The target was Mediator of RNA polymerase II transcription subunit 31.

Target sequence: MDTSDDAGNRLRFQLELEFVQCLANPNYLNFLAQRGYFKDKAFVNYLKYLLYWKEPDYAKYLKYPQCLHMLELLQYEHFRKELVNAQCAKFIDEQQILHWQHYSRKRMRLQQALAEQQQQQPQQNSSNASSAGK

Starting minibinder: PIYYELLVEIILLMARGASAEEIIEFMREFREKYSGADPEARRVMERFYRRVLERYSDFERRFQ

The predicted pose of the binder on its target:
């Protein structure tokens, strides 16, 4: 009846499979972050759509179940922002199973330190000078 | 790498509603871009295209 839709669906299935499996690769995650792909709303929304690969009928095709864990983490903007840092990718690469949990605790400490640093930092005097000079 | 860029660009096409034909055309154009690439890059790309196109082969035959 409608065989062209079947072929197109098989193509999309295979391409999504390839992509979802690549999410297990920390270097790919860092690449996506550094190139700014996570700032694209259509791309981020598509990552949410790809969560259907968690269903058993789809998950059975995945060689690297860790990719589903990464896909779940990618739903958090905070995780996406941290991936720009190559140090985050290095931690994931060194410890494939529990890397996120360890990195998450370090990230919380860094965010607290950055928040304390910003609270200690008064407004810069240079901005005051530039607004006055014209 | 080259394969990283190809794959995410395809996903963006799909996220924006590209047809299967548009995706295949993009892949064919991208493949020509790498006709002069080093052997390792060509091997990775060839394996990717084989995995994808073999599942799509019936559609390709109908367009010839």
């Amino acid at each position: 009846m409608d065989t062209s839709d079947d072929a197109g669906n098989r193509l999309r299935f295979q391409l999504e499979l390839e992509f979802v499996q690549c999410l297990a690769n920390p270097n790919y995650l860092n690449f996506l972050a550094q190139r700014g792909y996570f700032k694209d709303k259509a791309f981020v929304n598509y990552l949410k759509y790809l969560l259907y690969w968690k269903e058993p009928d789809y998950a059975k095709y995945l060689k690297y179940p860790q990719c589903l864990h990464m896909l779940e983490l990618l739903q958090y903007e905070h995780f996406r922002k941290e991936l720009v840092n190559a140090q985050c990718a290095k931690f994931i690469d060194e410890q494939q199973i529990l890397h996120w949990q360890h990195y998450s605790r370090k990230r919380m400490r860094l965010q607290q330190a950055l928040a304390e640093q910003q609270q200690q930092q008064p407004q810069q005097n240079s901005s005051n000078a530039s607004s006055a000079g014209k | 790498p080259i394969y990283y860029e190809l794959l995410v660009e395809i996903i963006l096409l799909m996220a924006r509603g590209a047809s299967a034909e548009e995706i295949i055309e993009f892949m064919r154009e991208f493949r020509e871009k790498y006709s002069g690439a080093d052997p390792e890059a060509r091997r990775v790309m060839e394996r990717f295209y084989r995995r994808v196109l073999e599942r799509y082969s019936d559609f390709e035959r109908r367009f010839q």

All structures and changes in binding described here were predicted, not measured.

## Mutant 1: I11T, L12Y

In the binder's first helix, I11 packed against target F19, F43 and Y46, and L12 against target Y37 and F43. The model's output for the pair was roughly unaltered binding. T11 kept the same neighbors, while Y12 traded target F43 for a hydrogen bond to D40, perhaps an even exchange. The starting sequence remained the working design.

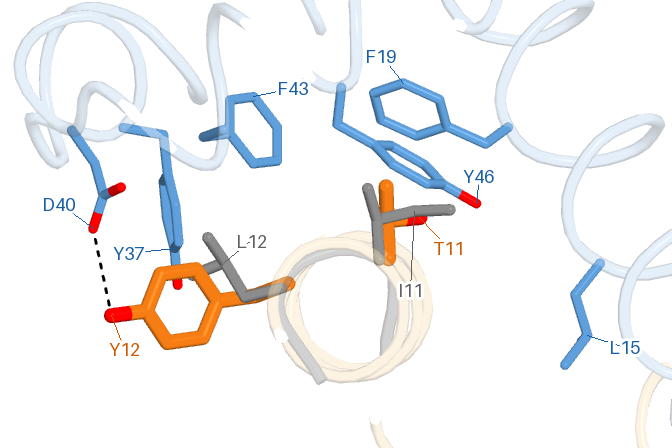
I11T and L12Y, with old side chains gray, new ones orange, and target residues including F19, Y37, D40, F43 and Y46 blue. In every panel, a dashed line is a polar contact in that particular model; only those that persist from model to model count as bonds in the text.

## Mutant 2: E9R, I10N

On the same helix, E9 hydrogen-bonded to target Y37, and I10 rested on target L15. With both edits introduced, the predicted verdict was little change, and neither was kept. R9 only grazed Y37 and N10 still met L15, suggesting that neither original side chain was essential.

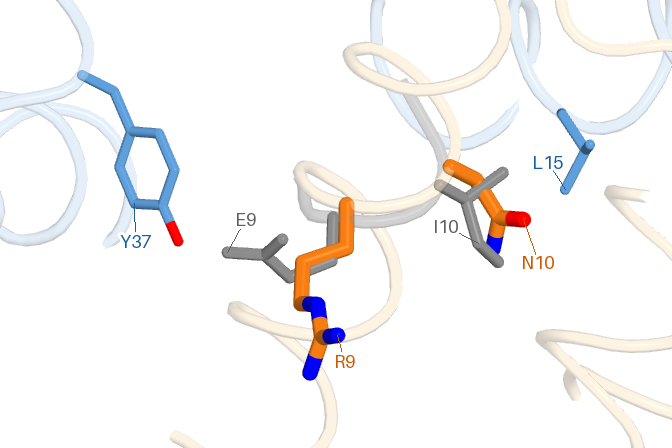
E9R and I10N beside target L15 and Y37.

## Mutant 3: L7I, A18D, F48R

First-helix L7 sat against target E18, F19 and C22. The backbone of loop residue A18 hydrogen-bonded to target R12, and third-helix F48 touched target L15 and E18. In this binder, the edits sharply reduced predicted binding and were discarded. The mutant could not be placed reliably on the target, so contacts cannot explain the loss.

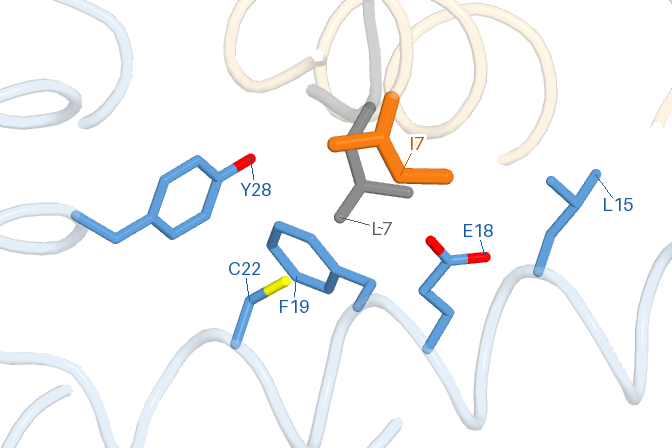
L7I among target L15, E18, F19, C22 and Y28.

## Mutant 4: Y4T, I23Y

Early in the first helix, Y4 hydrogen-bonded to target N25 and lay against Y28 and F31. Second-helix I23 touched target L11. The model returned severely impaired binding, and the working design stood.

T4 still reached Y28 and F31 but lost the N25 bond, Y23 found no stable partner, and the binder shifted. Either the missing ring at position 4 or the added bulk at 23 could have unseated it.

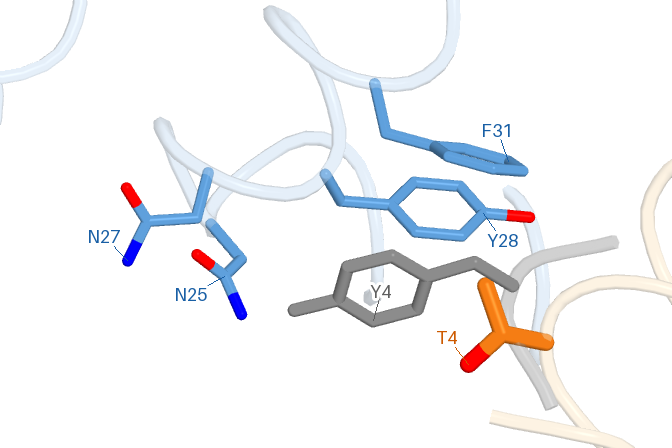
Y4T near target N25, N27, Y28 and F31.

## Mutant 5: V8A, F59L

First-helix V8 packed against target L32, Y37 and F43, while fourth-helix F59 touched target A7. The computed verdict was improved binding, and this mutant became the working design.

A8 retained target Y37 and a backbone hydrogen bond to Y28, and L59 reached target L11 as well as A7. Binder E9 and A15 gained packing against target Y37 and A42, respectively. Alanine may have let the helix settle closer, though the flexible leucine could equally have helped.

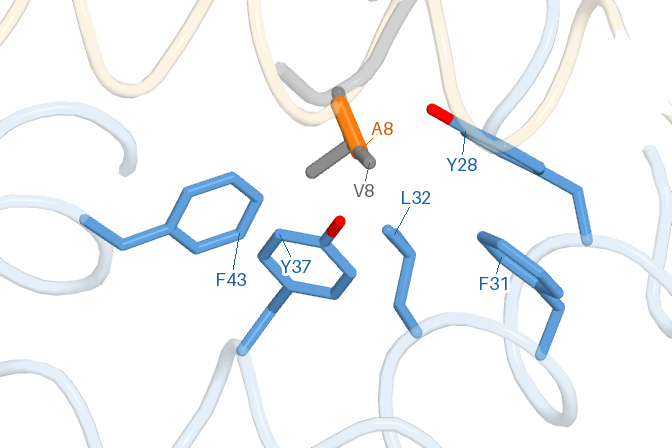
V8A facing target Y28, F31, L32, Y37 and F43.

## Mutant 6: S19T, L53M

Loop residue S19 just brushed target R12, as third-helix L53 did target L11. Together, the edits reduced predicted binding and were dropped. T19 still brushed R12, and M53 made no lasting contact. These small differences do not explain the decline.

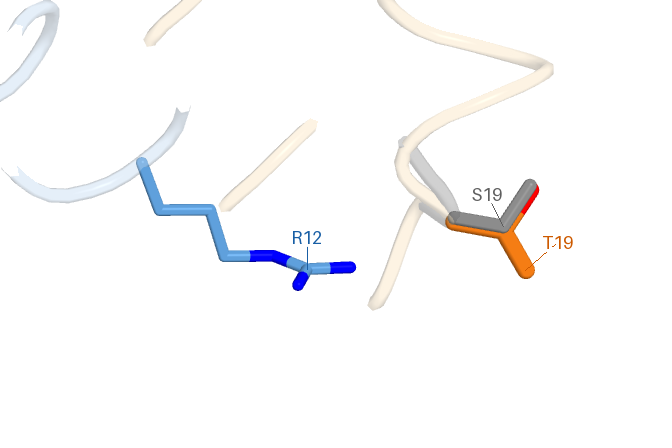
S19T next to target R12.

## Mutant 7: R16K, E21D

Near the end of the first helix, R16 formed a salt bridge with target D40. Second-helix E21 had no regular target partner. The model reported essentially unaltered binding, so neither edit was adopted. K16 preserved the bridge and touched target A42, suggesting that either positive side chain could serve here.

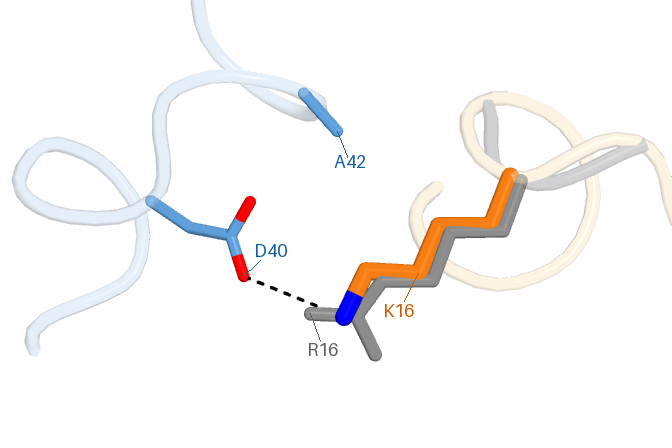
R16K with target D40 and A42.

## Mutant 8: L12K, A18N, F48K

In the working design, L12 contacted target Y37, D40 and F43, A18 skimmed target R12, and F48 leaned on target E18. With these edits, the predicted verdict was impairment, and they were set aside.

K12 kept the two aromatic neighbors and N18 stayed marginal, but K48 disengaged, and binder R51 lost its salt bridge to target E18. Both mutants with a positive charge at 48 fared poorly, hinting that phenylalanine supported this patch, although both also changed binder A18 and a first-helix residue.

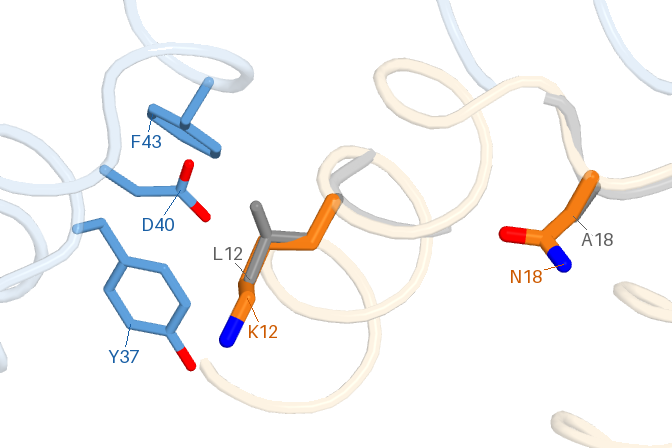
L12K and A18N, shown with target Y37, D40 and F43.

## Mutant 9: I24R, R62F

Second-helix I24 lay against target L11, and fourth-helix R62 hardly reached target S4. The pair lowered modelled binding and was not retained. R24 still touched L11, F62 had no consistent contact, and binder E5 lost a salt bridge to target R35. A charge beside the nonpolar L11 may have been unfavorable.

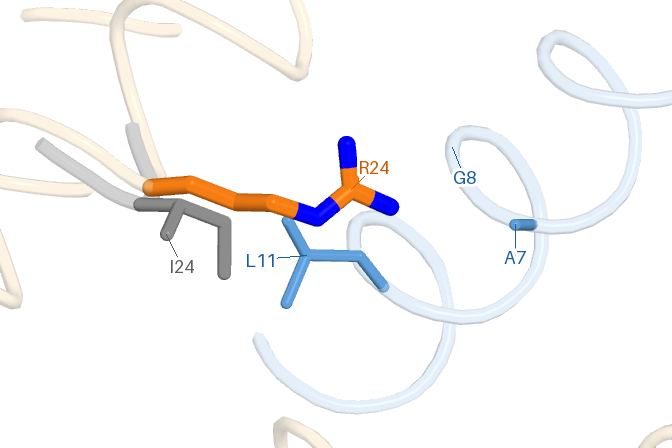
I24R near target A7, G8 and L11.

## Mutant 10: E5M, R55K

First-helix E5 made that bridge to target R35, and loop residue R55 hydrogen-bonded to target Q14. The model showed about the same binding, leaving the working design in place. M5 only skirted target F31, R35 and Y37, and K55 let go of Q14. These polar links probably added little, as is common where water competes for them.

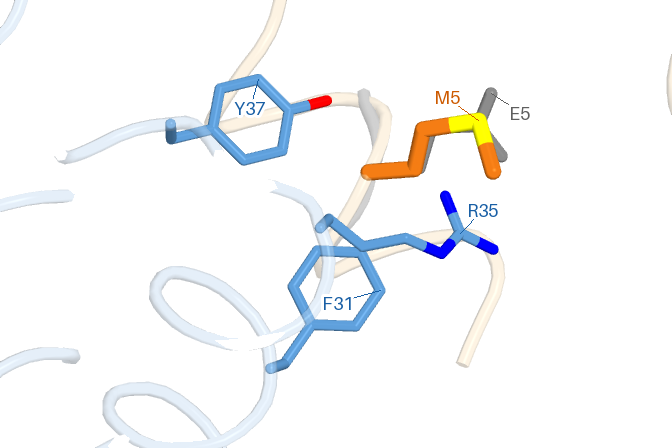
E5M beside target F31, R35 and Y37.

## Mutant 11: S19E, V52N

S19 lightly touched target R12, while third-helix V52 packed against target Q14, L15 and E18. The computed verdict was no appreciable change, and the edits were not carried forward. E19 had no stable contact, but N52 hydrogen-bonded to target E18, possibly offsetting the lost packing.

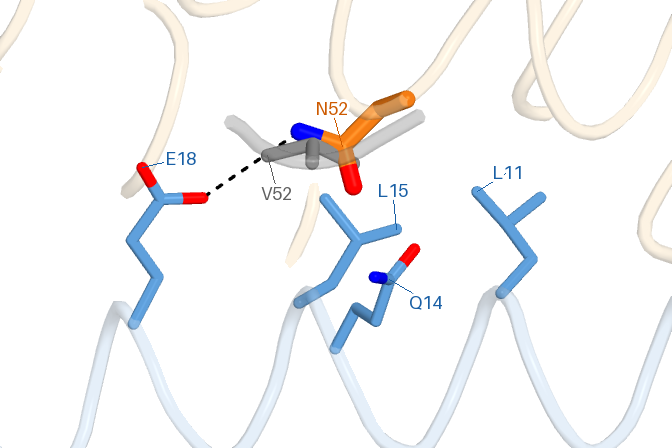
V52N among target L11, Q14, L15 and E18.

## Mutant 12: M14L, V44E, Y56L

First-helix M14 contacted target R12, L15, E16 and Y46, whereas third-helix V44 had no steady partner. Loop residue Y56 touched target R10 and Q14 and hydrogen-bonded to the R10 backbone. In this binder, the edits boosted predicted binding, and all three joined the working design.

L14 kept its neighbors except target E16, and E44 stayed off the interface. L56 packed against target R10 and L11, and binder Y4 gained target N27. The new leucines may have fitted the nonpolar surface around target L11 and L15 better, but no edit was tested alone.

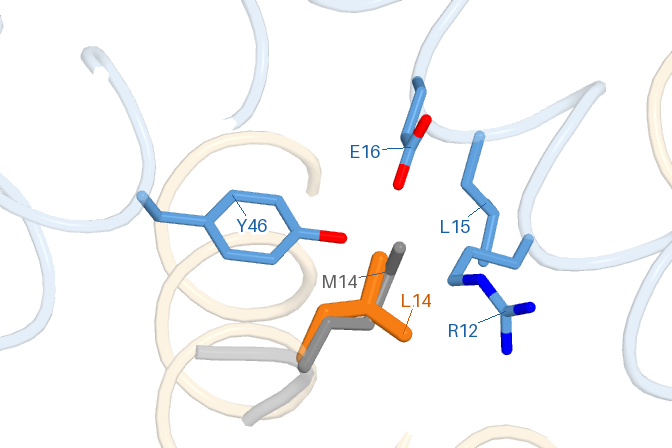
M14L against target R12, L15, E16 and Y46.

## Mutant 13: Y4P, R50E

Y4 now touched target N27, Y28 and F31 while bonding to N25. Third-helix R50 had no persistent target contact. The model's output was impaired binding, and the pair was rejected.

P4 held on to Y28 and F31 but lost N25 and N27, and E50 remained unengaged. Binder Y3 and L7 also slipped off target C22. Proline has neither tyrosine's reach nor its hydroxyl, a likely source of the decline.

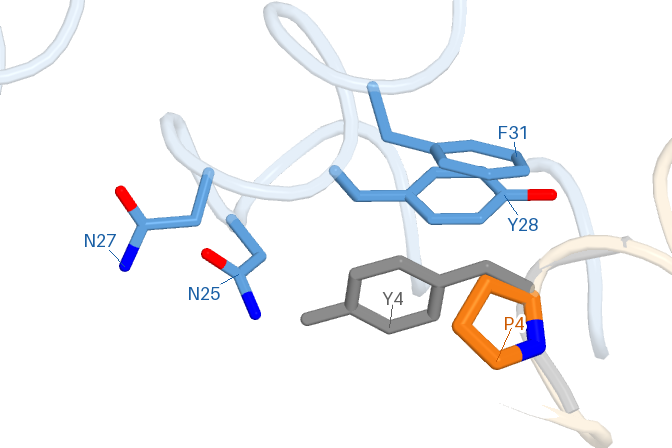
Y4P beside target N25, N27, Y28 and F31.

## Mutant 14: Y4P, E9Q, I11A

Y4 had those same partners, E9 bonded to and packed against target Y37, and I11 met target F19, F43 and Y46. With all three replaced, the predicted verdict was weaker binding, so the working design stayed.

P4 again lost N25 and N27, Q9 kept the hydrogen bond, and A11 reached only F19. Unlike threonine, alanine seemed too small to span the aromatic cluster, although its cost cannot be separated from that of the other edits.

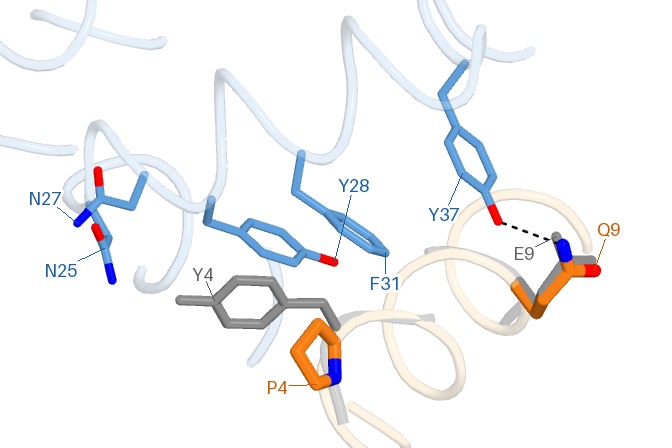
Y4P and E9Q with target N25, N27, Y28, F31 and Y37.

## Mutant 15: L14I, R16G, L59E

L14 touched target R12, L15 and Y46, R16 paired with target D40, and L59 covered target A7 and L11. The combination reduced modelled binding and was abandoned. I14 kept its neighbors, but G16 and E59 both lost their hold. The missing salt bridge, glycine's tendency to loosen helices and a charge facing a nonpolar patch were all plausible causes.

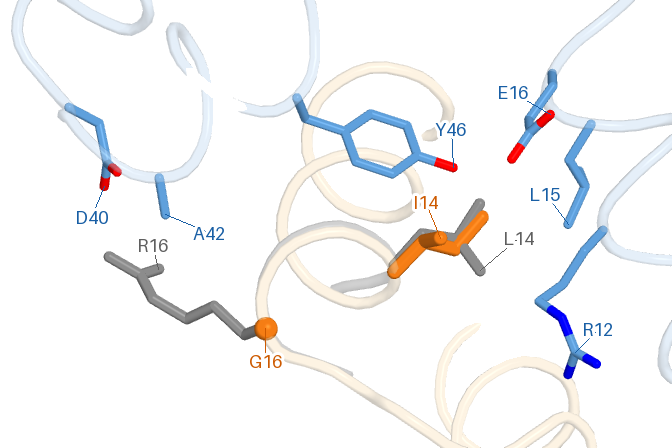
L14I and R16G near target R12, L15, D40 and Y46.

## Mutant 16: E5L, V52R

In this working design, E5 only grazed target F31, R35 and Y37, while V52 nestled against target L11, Q14 and L15. The model indicated greatly impaired binding, and neither edit was kept.

L5 packed against F31, and R52 exchanged its packing for a salt bridge to target E18. Binder Y3 lost its own bond to E18, and binder R55 came close to the similarly charged target R10. Since the smaller asparagine had been tolerated, arginine's bulk or charge may have disturbed this region.

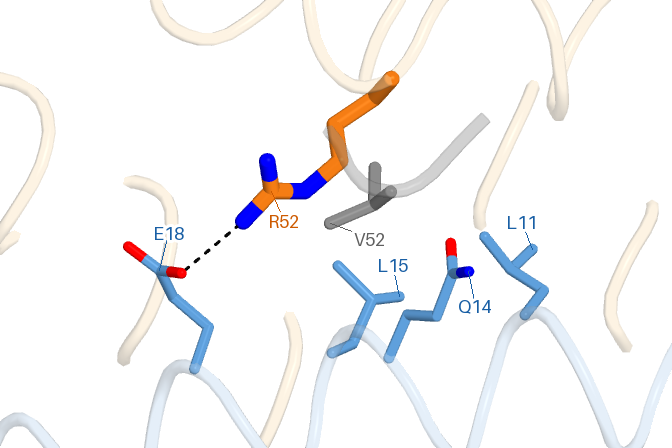
V52R facing target L11, Q14, L15 and E18.

## The final design

Mutant 12 was the best overall, with predicted binding far better than the starting design's. It carried V8A, M14L, V44E, Y56L and F59L.

Final sequence: PIYYELLAEIILLLARGASAEEIIEFMREFREKYSGADPEARREMERFYRRVLERLSDLERRFQ

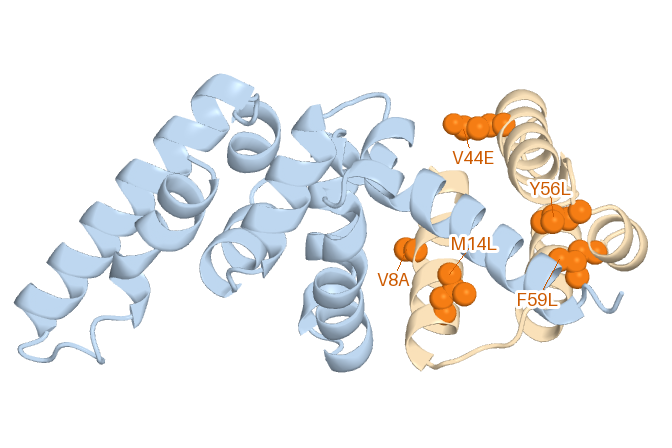
The final complex, with the target pale blue, the binder pale orange and side chains changed from the start as orange spheres.

## What this target wants

The predictions favored an interface carried by the binder's first helix. That meant tyrosine at 4 for target N25, Y28 and F31, and nonpolar residues at 7, 11 and 12 for target F19, Y37, F43 and Y46, although T11 with Y12 was tolerated. Either arginine or lysine at 16 could pair with target D40, while binder Y3, F48 and R51 surrounded target E18.

The predicted gains came from combinations that put a small residue at 8 and leucines at 14, 56 and 59, facing target A7, L11 and L15. Binder positions 5, 9, 10 and 55 appeared more forgiving.

The predictions argued against replacing Y4, putting glycine at 16, or adding charges at binder positions 24, 48, 52 and 59. Each of those warnings is an inference from mutants with several edits.